Interviewer: A lysine juts from a helix in the middle of this site, between greasy side chains and an arginine. The target is an HPr family phosphocarrier protein from Bacillota, and the binder is a nanobody.

Target sequence: MTKKMQLARIEDVKAFVRFAMTRDYDMELSSGRYVVDAKSIMGIFSLDLTRPMVLTAHCDADAELDAAVAPYLYTEE

Starting nanobody: QVQLQESGGGLVQAGGSLRLSCAVSGISLSILNMYWYRQAPGKQRELVAIILRNGFISYADSAKGRFTISRDNTKNTVYLQMDNLKPEDTAVYYCNAEEGLHEYWGQGTQVTVSS

This is the structural model for those sequences.
């Protein structure tokens, strides 16, 4: 499953990474050509956080994931 | 037992400086990601500064250009140098440490900036 999102503040990064580390399935964040492990705070800080990114979660439906990403969802017109 | 002990808080006039320390015992600083948070009365705790175990440093917008996080692995201590302090910096400041999902918190040190 994929979600378009943005982690604009350093506290958003920390909060999201801690959630991601609790999941048993793989997750990646991508921005342009760059793809990083969503469970790696160092990896995420290598991305351009001023731009939206795509979360790819290798899971079936997960309501906890939906709730955790909700504050960071990015919508463009 | 892992313990984090903050010190260096106090009362200071606007425009002044303080240096906070976070002494870590029971675990090597070299394997920790370290954070400074603050909480003003009636507000949510907010992240101020990050120093990761690989040396990466980042700041909240409110701290950029005025605060400097650093560490000394030989003293097992993290610092927050706070310059050009403003009344809105008044808060309890907490150090926070992470090793994976393991998380440790200090008890906090009060910083009060008078106008």
């Amino acid at each position: 499953m994929t979600k378009k999102m943005q982690l604009a503040r350093i506290e958003d990064v920390k909060a999201f990474v801690r959630f991601a580390m609790t999941r048993d399935y793989d997750m990646e964040l991508s921005s342009g050509r760059y793809v990083v492990d969503a469970k790696s705070i160092m990896g995420i800080f290598s991305l351009d956080l001023t731009r939206p990114m795509v979360l790819t979660a290798h899971c079936d439906a997960d309501a906890e994931l939906d709730a955790a990403v909700a504050p960071y969802l990015y919508t463009e017109e | 037992q892992v313990q984090l002990q903050e010190s260096g808080g106090g009362l200071v006039q606007a425009g002044g400086s303080l240096r906070l320390s976070c002494a870590v015992s029971g675990i090597s600083l070299s394997i920790l990601n370290m954070y400074w948070y603050r909480q003003a009365p009636g507000k949510q705790r907010e992240l101020v500064a990050i120093i990761l175990r690989n040396g990466f440093i980042s700041y909240a917008d409110s701290a950029k250009g005025r605060f400097t996080i650093s560490r000394d692995n030989t003293k097992n201590t993290v610092y927050l140098q706070m310059d050009n302090l403003k009344p809105e910096d008044t808060a309890v400041y907490y150090c926070n440490a992470e090793e994976g999902l393991h998380e440790y918190w200090g008890q906090g040190t009060q910083v009060t900036v008078s106008s």

How do they meet?

Designer: That lysine is the target's K14, numbering sequentially along each chain rather than by an antibody scheme. The binder's Y35, Y37, N96, E98 and E103 surround it. CDR3 also reaches the target's R18 and M21, while CDR2 covers its hydrophobic I10, I41, M42 and F45. Every structure and every change in binding here is computed, not measured.

Interviewer: The binder's L52, in CDR2, rests against the target's I41 and M42. With L52->V, would predicted binding get stronger?

Designer: No, it would stay about the same. Valine keeps both contacts, and the binder's S58 picks up the target's F45. A smaller hydrophobic side chain apparently suffices, but the starting design remains the current lead.

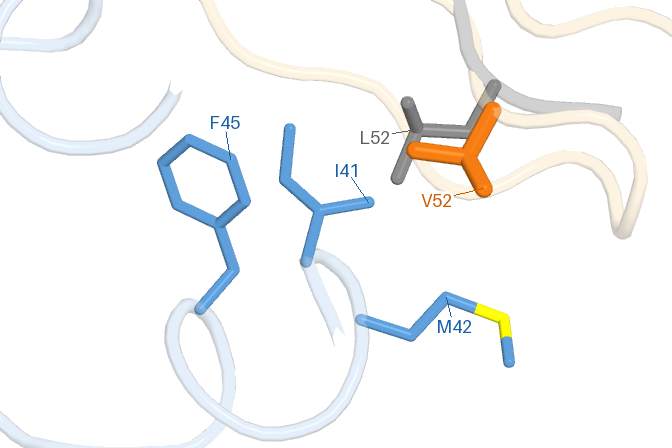
L52->V beside the target's I41, M42 and F45, with the old side chain gray, the new one orange and target residues blue. Here and below, any dashes link polar atoms that lie close in one sampled model; the text follows the consensus of the predictions, so the two can differ.

Interviewer: Take Y35->W, Y59->F and G100->Y together. In CDR1, Y35 lies against the target's K14; Y59 grazes its I10, and G100 its R18 and M21. Would the modelled hold be firmer?

Designer: No, far less firm, with no reliable placement on the target. The added bulk may crowd the interface, though the three swaps can't be separated.

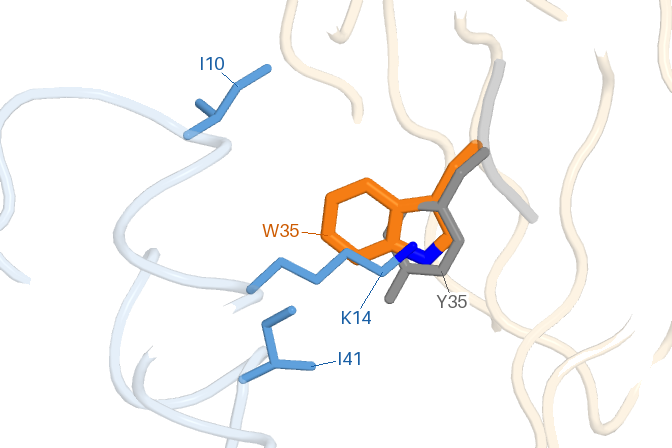
Y35->W with the target's I10, K14 and I41.

Interviewer: Y35->E alone puts an acid where the ring meets the target's K14. The predicted consequence?

Designer: Decline. The model no longer settles on a binding position. Opposite charges look attractive, but I infer that the tyrosine's fit along the lysine's carbon chain matters more.

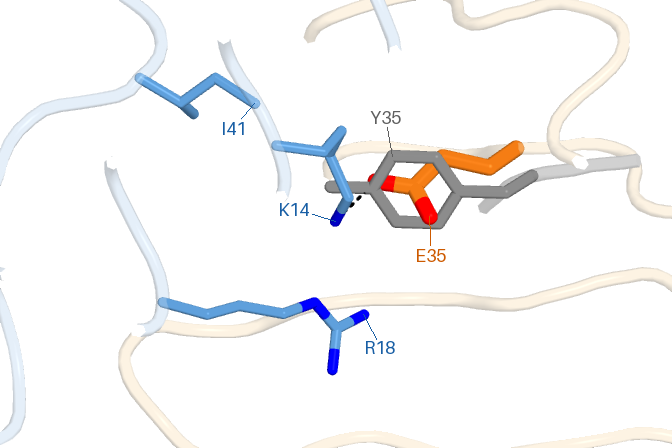
Y35->E with the target's K14, R18 and I41.

Interviewer: Another candidate combines Y35->L, Y59->F and E103->Q. Besides altering the ring on the target's K14 and the light touch on I10, it changes a CDR3 glutamate salt-bridged to K14 and R18. Is that a predicted upgrade?

Designer: No, a large downgrade, without a dependable docking. Glutamine lacks the charge for those bridges and leucine lacks the flat ring; either could contribute.

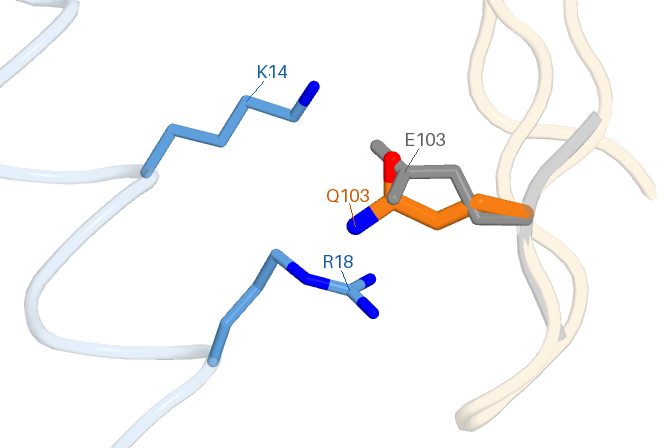
E103->Q overlaid on the lead's pose, with the target's K14 and R18.

Interviewer: Suppose we make R53->T and H102->A. R53, in CDR2, leans on the target's M42, while H102, in CDR3, has no steady partner. Would the model call that an upgrade?

Designer: Yes, an upgrade, and this becomes the current lead. T53 only skims M42, and A102 has no steady partner either. The binder's L101 gains the target's T22, while E103 packs less against R18. Trimming side chains may let the loops settle, but neither swap gets individual credit.

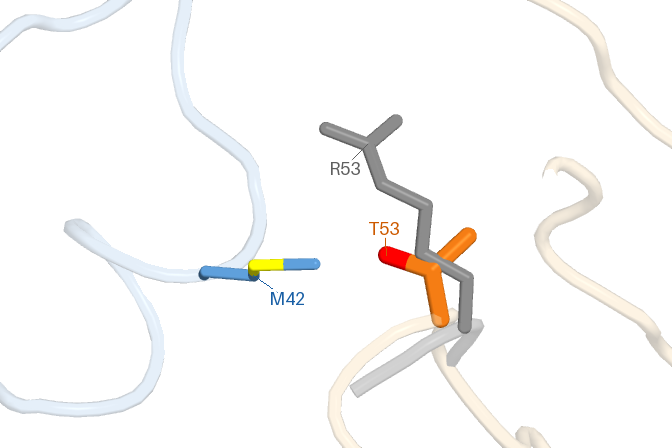
R53->T beside the target's M42.

Interviewer: Now Y35->L, N96->A and E98->Q. All three touch the target's K14, N96 through a hydrogen bond and E98 through a salt bridge, with another to R18. Which way does predicted binding go?

Designer: Steeply downward, and no trustworthy complex emerges. Removing a ring, a hydrogen-bond partner and a charge at once probably leaves the lysine poorly accommodated.

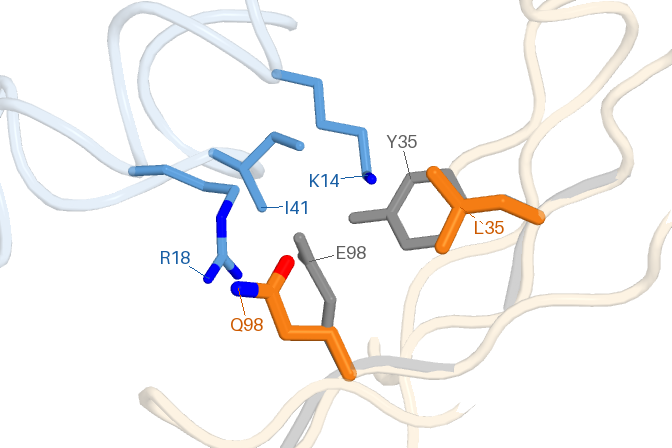
E98->Q and Y35->L overlaid on the lead's pose, with the target's K14, R18 and I41.

Interviewer: Consider Y35->N, L52->I and L101->F. Y35 meets the target's K14, and L52 its I41 and M42. L101 covers M21 and T22 and hydrogen-bonds to R18 through its backbone. Would binding be expected to strengthen?

Designer: No, it would weaken sharply, leaving the pose uncertain. Losing the tyrosine is a suspect, given the decline with glutamate there, but the other swaps could also spoil the fit.

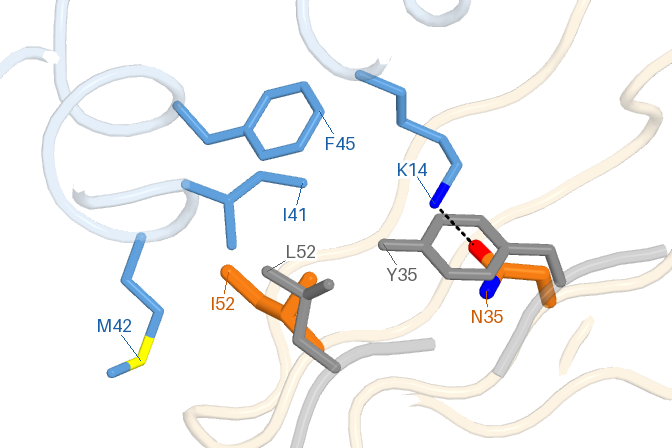
L52->I and Y35->N with the target's K14, I41, M42 and F45.

Interviewer: What about Y35->N with I50->V and F56->L? Y35 sits on the target's K14; in CDR2, I50 packs against its I10 and F45, and F56 against F45. A firmer predicted grip?

Designer: No, a much looser one. N35 hydrogen-bonds to K14, but the binder's Y37 and N96 lose their bonds to it. V50 only brushes I10 and K14. L56 stays on F45, joined by L52 and S58, and L101 gains packing on R18. Those additions seemingly can't make up for a disrupted lysine pocket and thinner packing at position 50.

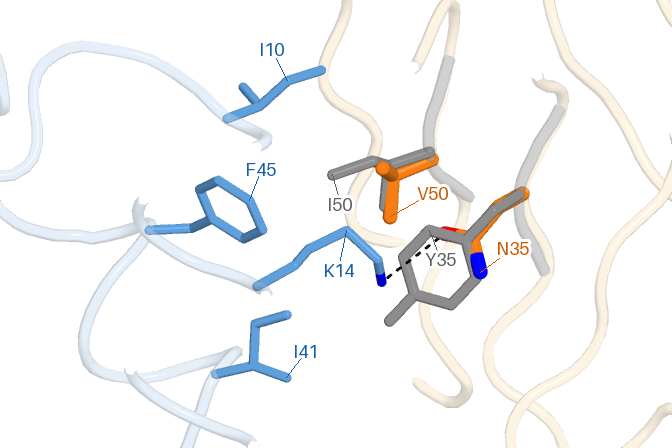
I50->V and Y35->N with the target's I10, K14, I41 and F45.

Interviewer: I57->T changes a CDR2 residue with no lasting target contact. Your prediction?

Designer: Improvement, making this the current lead. Threonine has no lasting contact either. The binder's S58 now meets the target's F45 and L101 packs on R18, while E103 loses its bridge to R18. The effect is presumably indirect; the contacts don't really explain it.

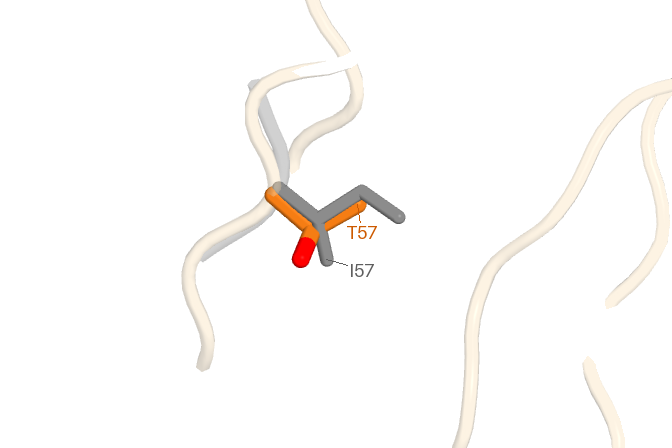
I57->T, with no target residue close enough to draw.

Interviewer: Then S58->N, Y59->H and G100->P. S58 touches the target's F45, Y59 is just within reach of I10, and G100 of R18 and M21. An upgrade in the model?

Designer: No, a major downgrade, with no convincing pose. Proline may force CDR3 out of shape, or asparagine may suit the aromatic neighbour poorly.

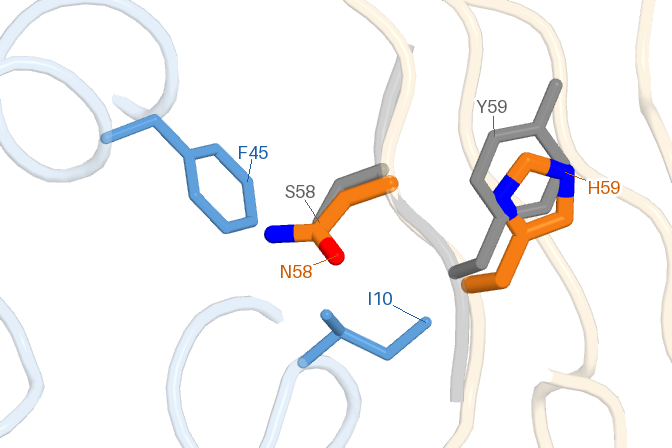
S58->N and Y59->H with the target's I10 and F45.

Interviewer: Say we introduce S58->A, E98->D and E99->R. S58 is against the target's F45, E98 bridges its K14 and R18, and E99 has no regular contact. Would that upgrade predicted binding?

Designer: Yes, and all three carry forward in the current lead. A58 keeps F45, D98 bridges only R18, and R99 makes no regular contact. The binder's G100 gains a backbone hydrogen bond to R18, and E103 regains its bridge and packing there, though L101 loses that packing. The shorter acid may help CDR3 close around the arginine, but no swap is isolated.

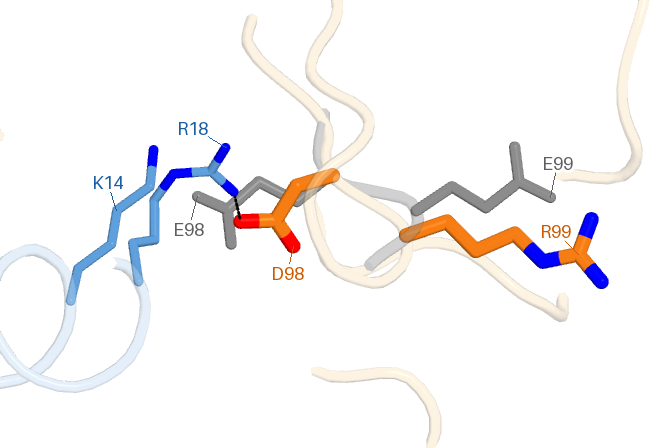
E98->D and E99->R with the target's K14 and R18.

Interviewer: T53->I and A102->R change residues that only graze the target, at M42 and R18 respectively. Where do they push computed binding?

Designer: Nowhere; it stays about level, and the lead stands. I53 still only grazes M42, and R102 finds no steady partner. Both positions seem peripheral.

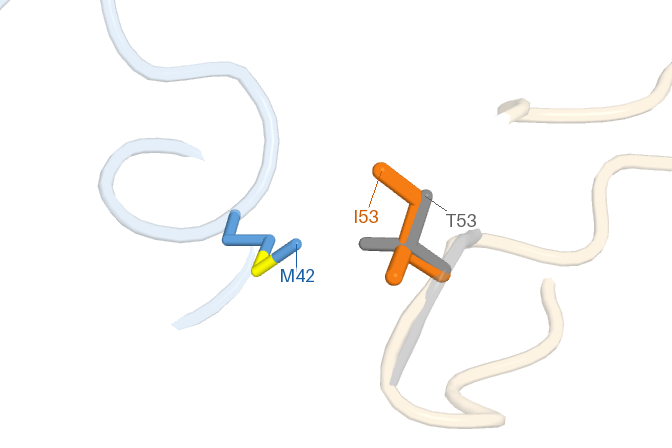
T53->I beside the target's M42.

Interviewer: The binder's F56 packs against the target's F45. Would F56->Y strengthen binding in the prediction?

Designer: No, it would hardly change, so phenylalanine stays. Tyrosine keeps the same contact, suggesting that the ring does the work and the hydroxyl adds little.

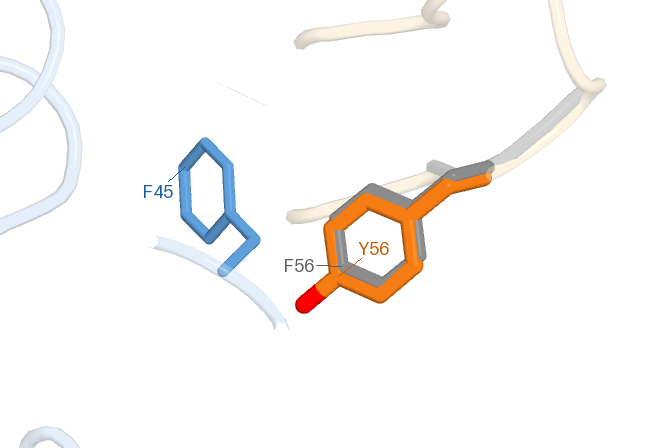
F56->Y beside the target's F45.

Interviewer: A58->S, D98->E and A102->H restore three starting residues. A58 touches the target's F45, D98 bridges its R18, and A102 skims R18. Is the hold predicted to tighten?

Designer: No, it loosens. S58 keeps F45, H102 has no steady contact, and E98 again bridges both K14 and R18, but G100's backbone bond to R18 disappears. The loop's fit around the arginine may matter more than an extra salt bridge, though three swaps share the result.

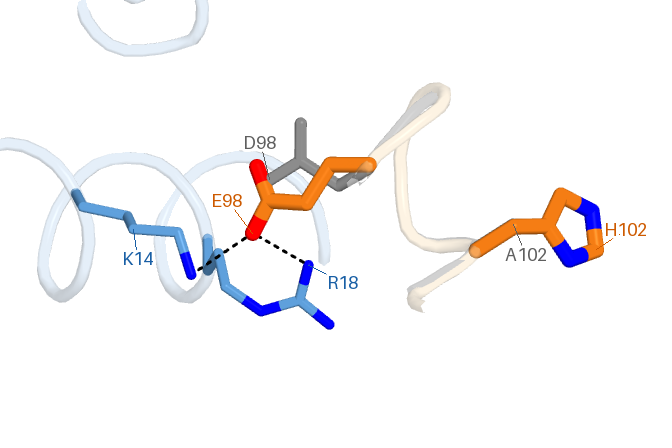
D98->E and A102->H with the target's K14 and R18.

Interviewer: Y35->K, A58->R and L101->R put positive charges where the binder meets the target's K14, its F45, and its R18, M21 and T22. The expected consequence?

Designer: Decline, and a severe one, with no credible bound arrangement. Repulsion from K14 and R18 is plausible, as is the loss of hydrophobic packing.

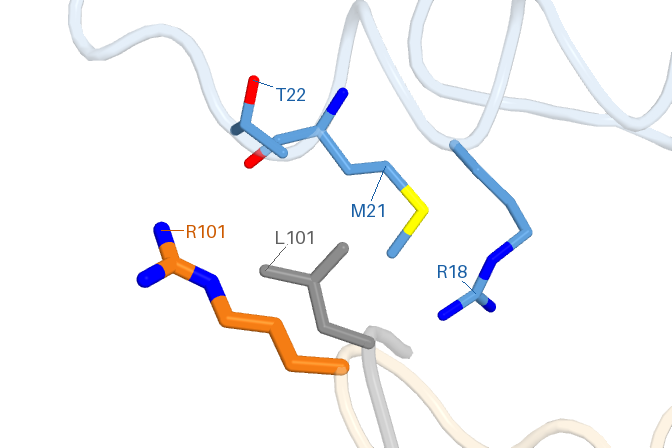
L101->R overlaid on the lead's pose, with the target's R18, M21 and T22.

Interviewer: L101->A alone shortens the side chain on the target's M21 and T22, at the residue whose backbone bonds to R18. Is it a predicted upgrade?

Designer: No, a downgrade. The backbone bond survives, but packing on M21 and T22 is gone. That suggests the leucine side chain contributes in its own right.

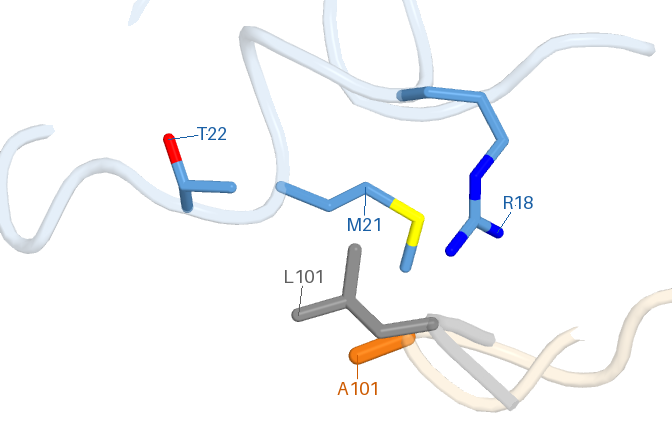
L101->A with the target's R18, M21 and T22.

Interviewer: Suppose three rings go in: I50->F, A58->Y and A102->Y. I50 contacts the target's I10 and F45, A58 its F45, and A102 brushes R18. Would modelled binding benefit?

Designer: No, it suffers badly, and the binder can't be placed with confidence. Rings at 50 and 58 may overfill the space around F45, although each swap's share is unknown.

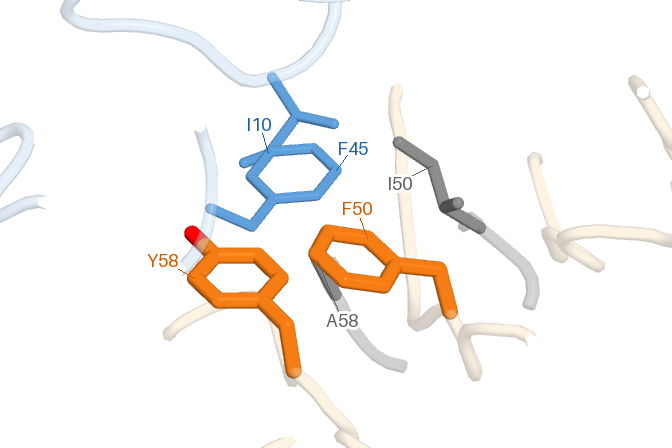
I50->F and A58->Y with the target's I10 and F45.

Interviewer: A58->S and D98->V alter the contact with the target's F45 and the salt bridge to its R18. In which direction does the prediction move?

Designer: Far downward, with no settled pose. Serine at 58 appears in earlier leads, so I suspect the valine, which cannot pair with the arginine's charge.

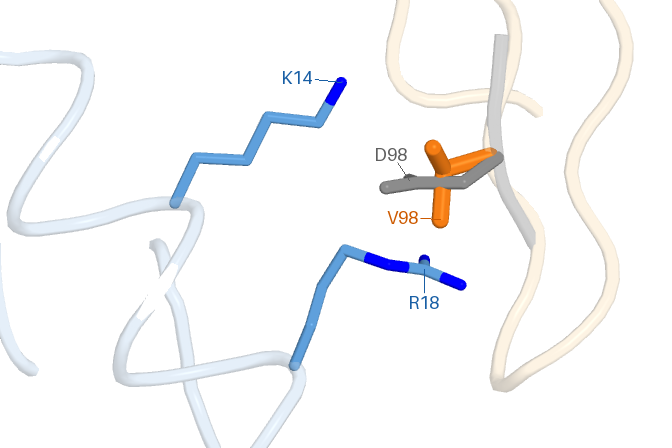
D98->V overlaid on the lead's pose, with the target's K14 and R18.

Interviewer: I50 lies against the target's I10 and F45, and N54, also in CDR2, against its M42. With I50->Y and N54->Y, would predicted binding get stronger?

Designer: No, much weaker, and the docking becomes unreliable. Position 50 may have no room for a ring, but it never changes alone, and Y54 could also be responsible.

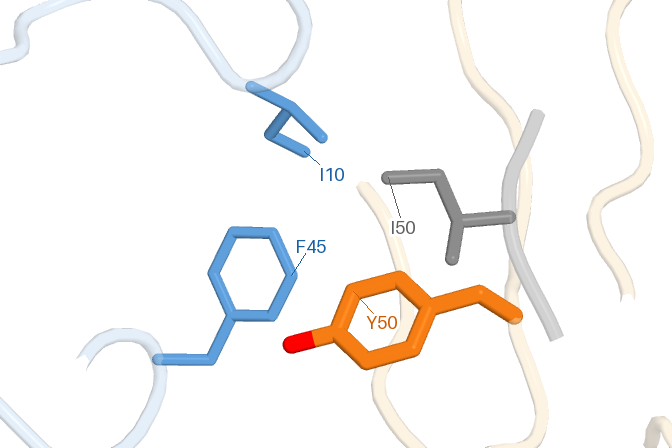
I50->Y with the target's I10 and F45.

Interviewer: Which design comes out best overall?

Designer: The one carrying R53->T, I57->T, S58->A, E98->D, E99->R and H102->A. It is predicted to bind far better than the start, with a confidently modelled interface.

Final nanobody: QVQLQESGGGLVQAGGSLRLSCAVSGISLSILNMYWYRQAPGKQRELVAIILTNGFTAYADSAKGRFTISRDNTKNTVYLQMDNLKPEDTAVYYCNADRGLAEYWGQGTQVTVSS

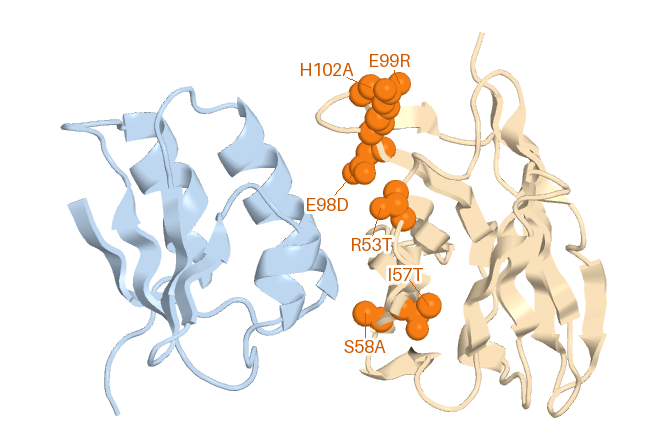
The final complex, with the target pale blue, the binder pale orange and side chains that differ from the start as orange spheres.

Interviewer: So what does this target want from a binder?

Designer: Around the target's K14, the predictions favor a tyrosine at binder position 35, hydrogen bonds from Y37 and N96, and an acid at 103. For its R18, they favor that same acid, another at 98, aspartate in the best design, and backbone bonds from G100 and L101. A leucine side chain at 101 covers M21 and T22.

On the target's hydrophobic patch, they favor the binder's L47 and I50 against I10, leucine or valine at 52 against I41 and M42, and phenylalanine or tyrosine at 56 with a small residue at 58 against F45. Positions 53 and 102 look more forgiving.

They argue most directly against trading Y35 for an acid or trimming L101 to alanine. Candidates that remove the charge at 98 or 103, put positive charges at 35 and 101, or bring rings into position 50 also fare poorly in the model, though that evidence comes from combined swaps.